# Side-chain replacements in an antibody against a RelE/ParE family toxin

The target was a type II toxin-antitoxin system RelE/ParE family toxin from Mesorhizobium.

Target sequence: MRRLIFAAQAETDLEAITEHIAKDNPFRAVTFLQELRSACFELRAMPERYSLIPRYQSSGIRRRVHDNYLIFFHVGTDTVEILHVLHGAMDYEQILFPGA

Starting antibody Fv, with the heavy and light chains each numbered sequentially: VH: EVQLLESGGGLVQPGGSLRLSCAASGFTVSDYNMSWVRQAPGKGLEWVSSISWFRGRTYYADSVKGRFTISRDNSKNTLYLQMNSLRAEDTAVYYCARLGFQFDLDDNEEPVWGQGTTVTVSS VL: QAVLTQPASLSASPGASASLTCTLRSGINVLGYHIYWYQQKPGSPPQYLLRYFTDSDKQQGSGVPSRFSGSKDASANAGILLISGLQSEDEADYYCMIARGRRHVFGGGTKLTVL

Modelled complex:
């Protein structure tokens, strides 16, 4: 089983999501953060069952859908690195691949 | 038994250098996020620096960035803090600690603290 | 601007309860953080007490009596350390801490006096 790691920008993403939800629904902010974290930890098992990003397959970055959010991650030999957690309506390709 | 033991503290003049060591036992240093935390006389705890298990990435408090370097020697299971350009305000007890980061926290891990080593920066 | 604020001192009687607060700065929501608590007696290193995220996601430190417990007050944006059945040996400095990303932030500490 691979070990999970969060990139700094993914940590910033999770903090921002939680703080945004907490303005209107503090209890949902906590439960949603727990759901997202659980979805990330599940990726330690069989992470390659999730698709590579269309048009950017050579990057090796995969995505998992959770509710309206996308968890972007890279599968290493002994690790799964969470790169970003972004709302599906965002221009996430520009965030992930700036200047590409 | 999990233990951390610091050494290398002492009296040094302003502008001088000192290297602190932290010998770990009961666990492998490179498998964990490791930190230095200091406490000036009569003051609270202040985080100084951390090194990640993942690729050995390093992080520093603004007050020490550019002057202090955290490192580890996996063959000796030892954490280091190289302190250069020391100032009077760096006078403190320095603790080695095993502290988790915000999101990759393992439910079974506990913080671990060493005994501390005293650094005094004085003319 | 301090990220974590603790009252400088608190007094309570033996057998009573003490409630120690750790308030996060405006713009940082307590609900998103594990709140760590440490006890420090004079001349000794800090000792880990517990951490609290929710009632289902918390950890009691090894050997730490169950009379020490953690919680949060969301309306006050604060973590809480409750010490019930106060004993004279509980007289100490108490620090809260959060990990915010890869950085660790400590409160200024509360000196608890048991009278």
């Amino acid at each position: 089983m691979r070990r999970l790691i969060f990139a700094a920008q993914a940590e910033t993403d999770l903090e921002a999501i939680t703080e945004h939800i907490a303005k209107d629904n503090p209890f949902r902010a906590v439960t949603f953060l727990q759901e997202l974290r659980s979805a990330c930890f599940e990726l330690r098992a069989m992470p390659e069952r999730y698709s590579l990003i269309p048009r950017y397959q050579s990057s090796g970055i995969r995505r998992r859908v959770h509710d309206n959010y996308l968890i972007f991650f890279h599968v290493g030999t002994d690790t799964v690195e969470i790169l970003h957690v972004l709302h599906g309506a965002m221009d996430y390709e520009q965030i992930l691949f700036p200047g590409a | 038994e999990v233990q951390l033991l610091e050494s290398g503290g002492g009296l040094v003049q302003p502008g001088g250098s000192l290297r602190l060591s932290c010998a770990a036992s009961g666990f492998t240093v490179s498998d964990y996020n490791m930190s230095w935390v200091r406490q000036a006389p009569g003051k609270g705890l202040e985080w100084v620096s951390s090194i990640s298990w993942f690729r050995g990435r390093t992080y520093y408090a603004d007050s020490v960035k550019g002057r202090f370097t955290i490192s580890r020697d996996n063959s000796k299971n030892t954490l280091y803090l190289q302190m250069n350009s020391l100032r009077a305000e760096d006078t403190a007890v320095y603790y080695c600690a095993r502290l988790g980061f915000q999101f990759d926290l393992d439910d079974n891990e506990e913080p671990v603290w060493g005994q501390g080593t005293t650094v005094t920066v004085s003319s | 601007q301090a990220v974590l604020t603790q009252p400088a001192s608190l007094s309570a009687s033996p057998g009573a309860s003490a409630s120690l607060t750790c308030t996060l700065r405006s713009g940082i929501n307590v609900l998103g953080y594990h709140i760590y608590w440490y006890q420090q007696k004079p001349g000794s290193p800090p000792q880990y007490l517990l951490r609290y995220f929710t009632d289902s996601d918390k950890q009691q430190g090894s050997g730490v009596p169950s009379r020490f417990s953690g919680s949060k007050d969301a309306s006050a944006n604060a973590g809480i350390l409750l010490i019930s059945g106060l004993q004279s040996e509980d007289e100490a400095d108490y620090y809260c801490m959060i990990a915010r990303g890869r950085r660790h932030v400590f409160g200024g500490g509360t000196k608890l006096t048991v009278l």

All structures and binding effects described here, however plausible, were predicted rather than measured.

## Heavy F54I

Heavy F54, in CDR-H2, rested against I5, T79 and E81 on the target's strands. With isoleucine swapped in, the antibody ended up a far weaker predicted binder than the starting design. The variant could not be placed reliably on the target. Isoleucine is also hydrophobic, so the ring's broad, flat shape probably mattered.

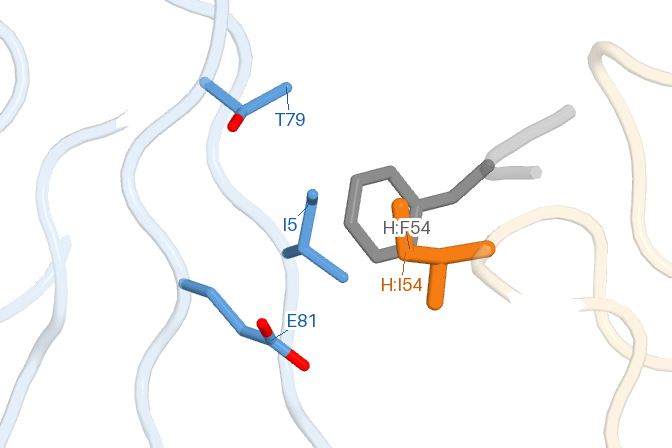
Heavy F54I, with the old side chain in gray, the new one in orange and target I5, T79 and E81 in blue. These views use one predicted model apiece and draw its polar contacts as dashes; some don't hold up in repeat predictions, and the text doesn't count them.

## Heavy F54G

Glycine removed the same ring from target I5, T79 and E81, putting no side chain in its place. Swapping it in left predicted binding much weaker. No dependable bound structure emerged, but lost packing and a more flexible loop were both plausible causes.

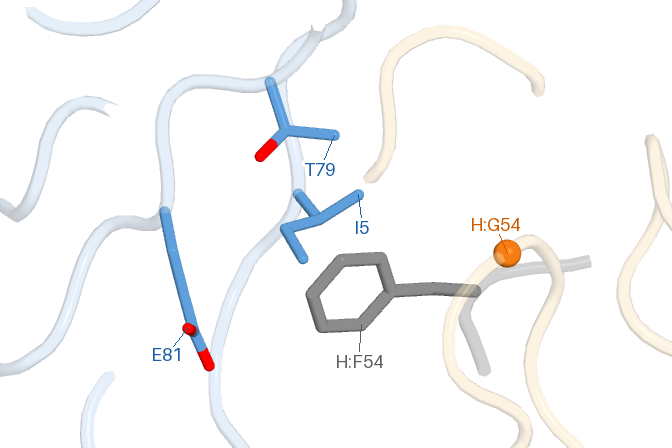
Heavy F54G beside target I5, T79 and E81.

## Heavy F103V

In CDR-H3, heavy F103 nestled against target F6, E11 and L14, while its backbone hydrogen-bonded to target R37. Applied to this binder, valine was predicted to be highly detrimental. The variant's placement was uncertain, though valine was probably too short to fill the space between target strand and helix.

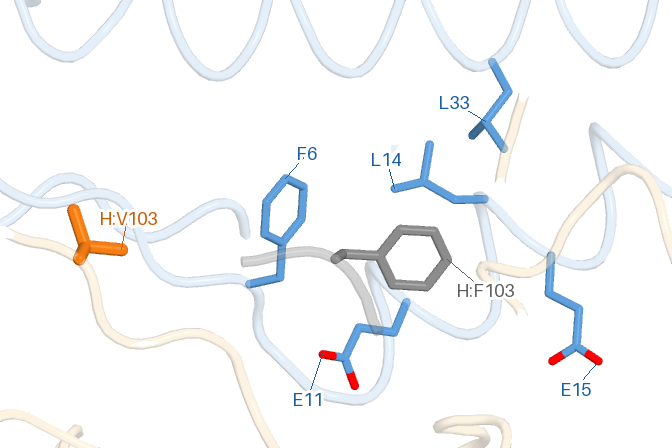
Heavy F103V, overlaid on the earlier design's pose, with target F6, E11, L14, E15 and L33.

## Light R100K

Light R100, in CDR-L3, formed a salt bridge with E15 on a target helix. Lysine in this position left modelled binding essentially as it was, and arginine was kept. The lysine made the same bridge, suggesting that either positive side chain could serve. Elsewhere, light F53 lost contact with target L33.

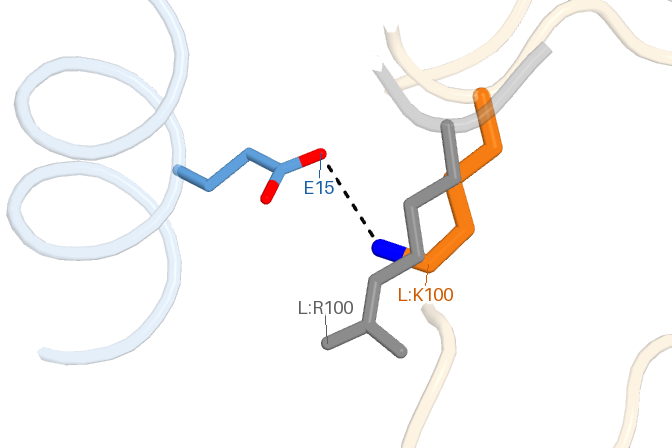
Light R100K beside target E15.

## Heavy D104Y

Heavy D104, in CDR-H3, only grazed target L4, I5, F6 and F41. Against the best design so far, still the starting one, tyrosine was predicted to give a far poorer binder. Its contacts could not be established. The large ring may have been too bulky for the site, or the aspartate may have helped shape the loop.

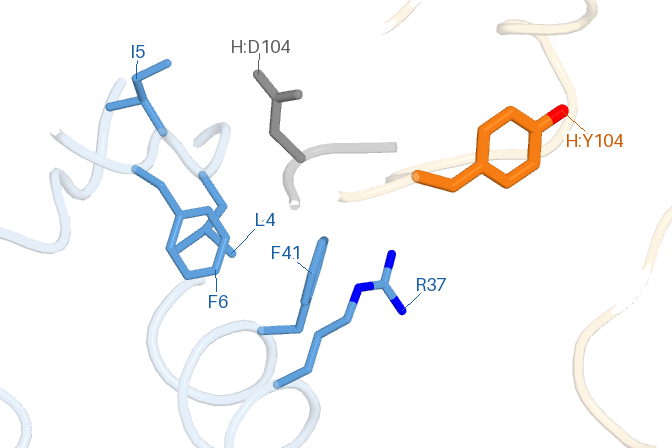
Heavy D104Y, overlaid on the earlier design's pose, with target L4, I5, F6, R37 and F41.

## Heavy D31E

Heavy D31, in CDR-H1, made a backbone hydrogen bond to target R3. With glutamate swapped in, predicted binding ended up much the same, and the replacement was not adopted. The hydrogen bond persisted, presumably because a backbone contact depended little on side-chain length.

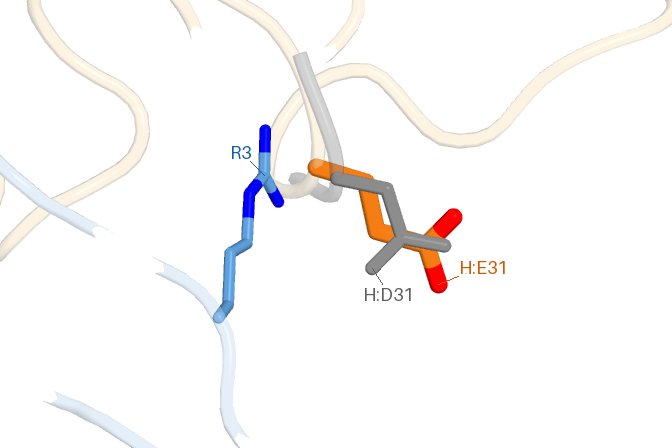
Heavy D31E beside target R3.

## Light F53T

Light F53, in CDR-L2, lay against the helical target residues L33 and Q34. Swapping in threonine left a roughly equal predicted binder, so phenylalanine stayed.

Threonine made no lasting target contact. However, light N29 met target A22, light G101 gained a backbone hydrogen bond to target E15, and light R100 moved its salt bridge from target E15 to E19. Either these adjustments compensated, or the ring had contributed little.

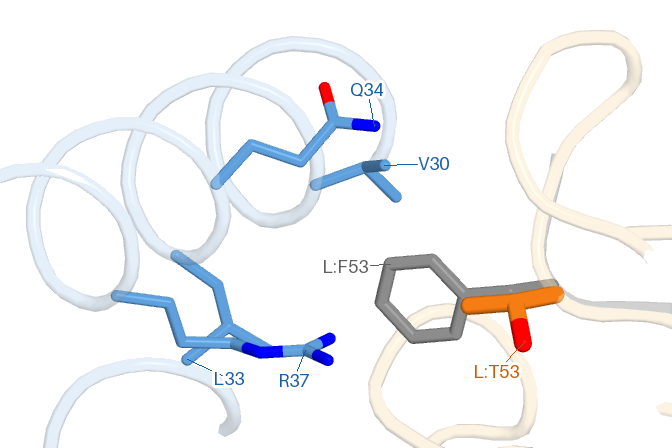
Light F53T with target V30, L33, Q34 and R37.

## Light G101Y

Light G101, in CDR-L3, scarcely reached target E11. Applied here, tyrosine was predicted to be about neutral for binding, and it was not carried forward.

The ring settled against target T12 and E15. Light N29 gained contact with target A22, light Y33 hydrogen-bonded to target E19, and light R100 switched its salt bridge from target E15 to E19. The added contacts did not explain the result, unless the cost of rearrangement offset them.

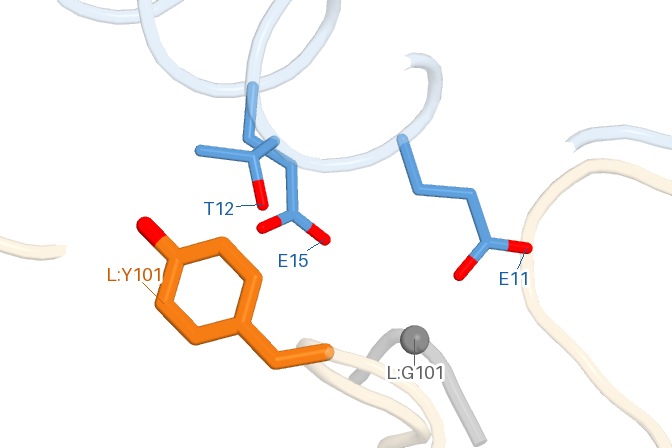
Light G101Y with target E11, T12 and E15.

## Light Y33R

Light Y33, in CDR-L1, hydrogen-bonded to target E15. Arginine in this position greatly strengthened predicted binding, and the variant became the best design so far.

Light R33 lay along target E15 and formed a salt bridge with it, while light R100 gave up its own bridge there. Light F53 replaced light L31 against target V30, and light R102 lost a hydrogen bond to the backbone of target F6. A closely packed charge pair on this acidic helix probably outweighed those losses.

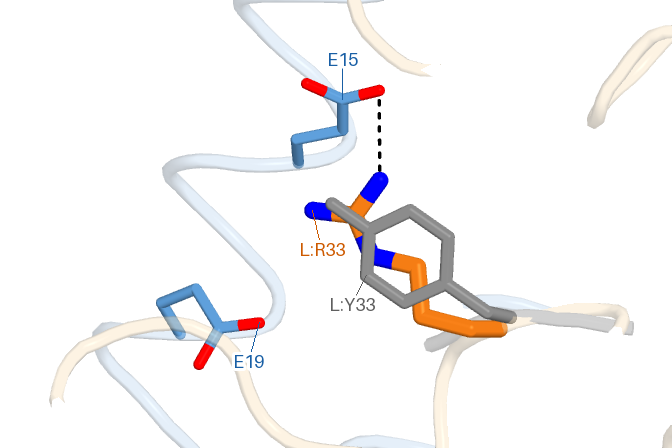
Light Y33R with target E15 and E19.

## Light R102V

In the design now carrying light Y33R, light R102 of CDR-L3 touched target A8 and E11 and formed a salt bridge with the latter. Against that design, valine was predicted to make a much poorer binder.

Valine retained only the contact with target A8. Heavy F103 lost its packing against target E15, although light R100 regained its bridge to that residue. A short, branched, nonpolar side chain was probably ill suited to the polar surroundings of target E11.

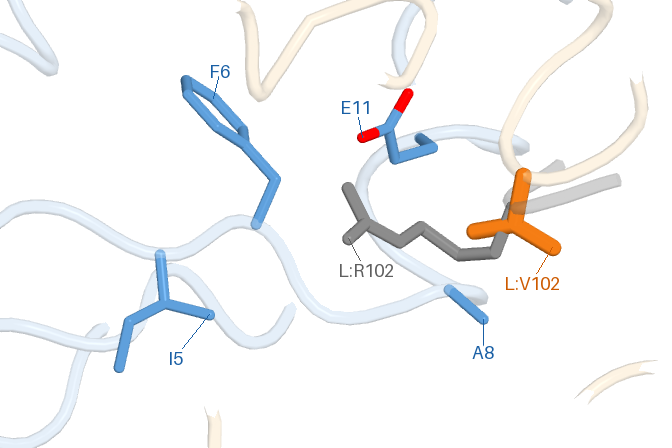
Light R102V with target I5, F6, A8 and E11.

## Light R100N

By this stage, light R100 only brushed target E15. With asparagine swapped in, the antibody ended up a weaker predicted binder. Asparagine's contact was just as faint, so direct contacts did not explain the decline. Since lysine had been tolerated earlier, a positive charge here may have attracted the acidic helix from a distance.

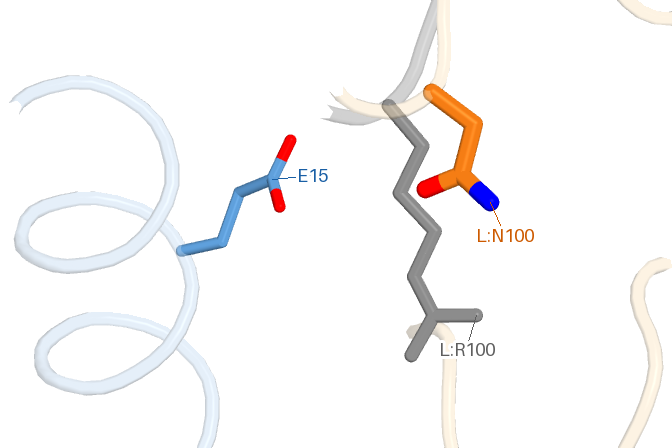
Light R100N beside target E15.

## Light N29R

Light N29, in CDR-L1, touched target A22 and made a backbone hydrogen bond to target E19. Swapping in arginine left computed binding about equally good, and asparagine was retained. Arginine leaned on both target residues without the hydrogen bond, and light L31 regained contact with target V30. The gains and the loss may have cancelled.

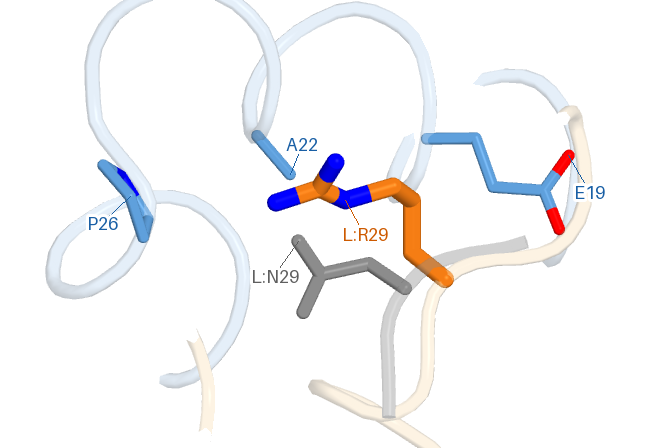
Light N29R with target E19, A22 and P26.

## Heavy W53D

Heavy W53, in CDR-H2, covered R3, I5 and T79 on the target's strands. Applied to this binder, aspartate was predicted to harm binding severely.

It formed a salt bridge with target R3, and heavy R55 gained another with target E81, while heavy F54 lost contact with that glutamate. These probably exposed charge pairs were apparently no substitute for the surface buried by tryptophan.

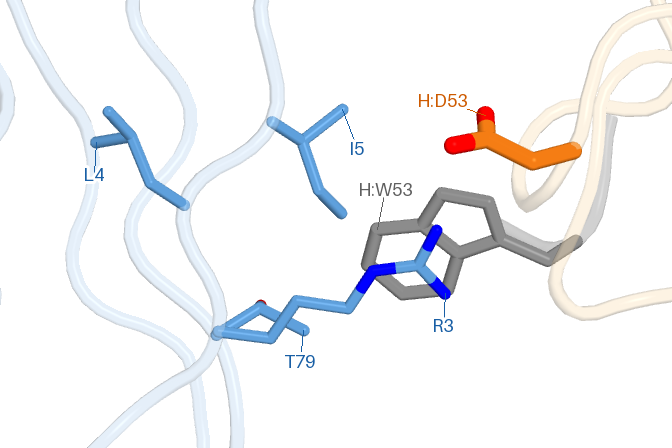
Heavy W53D with target R3, L4, I5 and T79.

## Heavy F54Y

Tyrosine added a hydroxyl to the heavy F54 ring, which lay against target I5, T79 and E81. Against the best design so far, binding was predicted to be practically unchanged, so phenylalanine remained.

Tyrosine preserved the packing and added a hydrogen bond to target E81, which may merely have replaced bonds to water. Taken with the isoleucine and glycine variants, this pointed to the aromatic ring as the important feature.

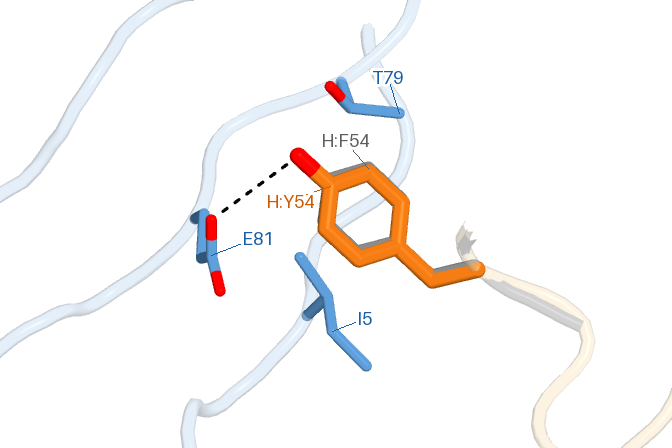
Heavy F54Y beside target I5, T79 and E81.

## Light G32L

Light G32, in CDR-L1, made only glancing contact with target T18, V30 and L33. With leucine swapped in, the antibody ended up a stronger predicted binder, and the replacement joined light Y33R in the best design so far.

Leucine fitted against target T18, E19, A29, V30 and L33, although light L31 lost contact with target P26. It probably filled a largely nonpolar hollow between the helices that glycine had left vacant.

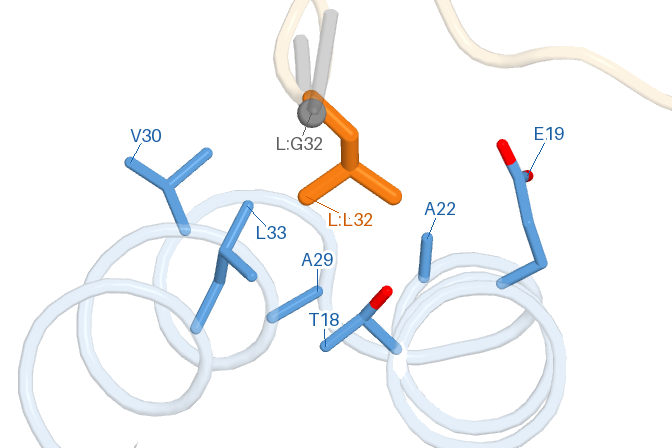
Light G32L with target T18, E19, A22, A29, V30 and L33.

## Light L32N

Asparagine then replaced the new light L32, which spanned target T18, E19, A29, V30 and L33. Swapping it in left predicted binding weaker, and leucine was kept. Only the contact with target L33 survived. Because the two side chains are fairly close in size, the site appeared to favor hydrophobic character as well as bulk.

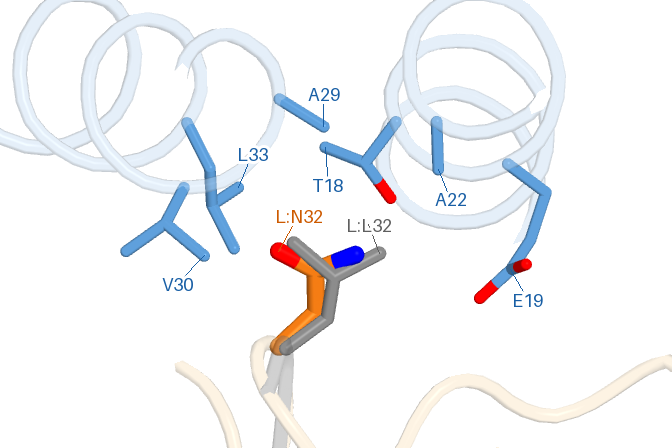
Light L32N with target T18, E19, A22, A29, V30 and L33.

## Light R102Q

Light R102 still rested on target A8 and E11, with a salt bridge to the glutamate. Applied to this binder, glutamine was predicted to be roughly neutral, and arginine stayed.

Glutamine hardly reached target E11, so the bridge appeared dispensable, at least in this design. Valine's earlier penalty may therefore have come from its branching or lack of polarity more than from the missing charge.

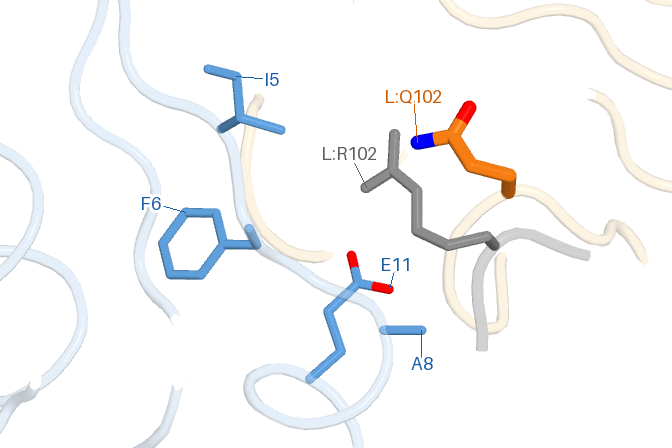
Light R102Q with target I5, F6, A8 and E11.

## Light Y33R+G32L

The best design overall carried light Y33R+G32L with the original heavy chain. It was predicted to bind far better than the starting antibody, and its interface was modelled with confidence.

Final sequence: VH: EVQLLESGGGLVQPGGSLRLSCAASGFTVSDYNMSWVRQAPGKGLEWVSSISWFRGRTYYADSVKGRFTISRDNSKNTLYLQMNSLRAEDTAVYYCARLGFQFDLDDNEEPVWGQGTTVTVSS VL: QAVLTQPASLSASPGASASLTCTLRSGINVLLRHIYWYQQKPGSPPQYLLRYFTDSDKQQGSGVPSRFSGSKDASANAGILLISGLQSEDEADYYCMIARGRRHVFGGGTKLTVL

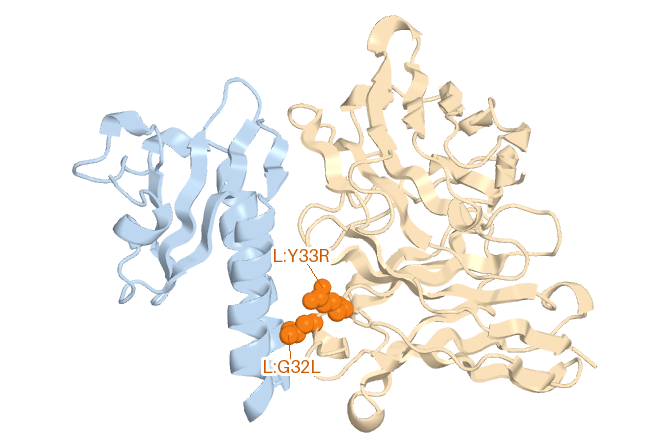
The whole final complex, with the target in pale blue, the binder in pale orange and the side chains of light Y33R+G32L as orange spheres.

## What the target wanted from a binder

On the target's helices, the predictions favored arginine at light 33, paired with target E15, and a hydrophobic leucine at light 32, among target T18, A29, V30 and L33. Nearby, they preferred a positive charge at light 100 and a long polar side chain, arginine or glutamine, at light 102.

On the strands, they favored aromatic rings over target I5 and T79: tryptophan at heavy 53 and phenylalanine or tyrosine at heavy 54. Phenylalanine at heavy 103 appeared to anchor the interface between strand and helix. Heavy 31 and light 29, 53 and 101 each tolerated the replacement tried, without benefit.

The predictions argued against removing the heavy-chain rings, putting bulky tyrosine at heavy 104, or using asparagine at light 32 or 100 or valine at light 102. An extra hydrogen bond or salt bridge did not guarantee stronger predicted binding, and both retained replacements added close side-chain packing suited to the local chemistry of the target.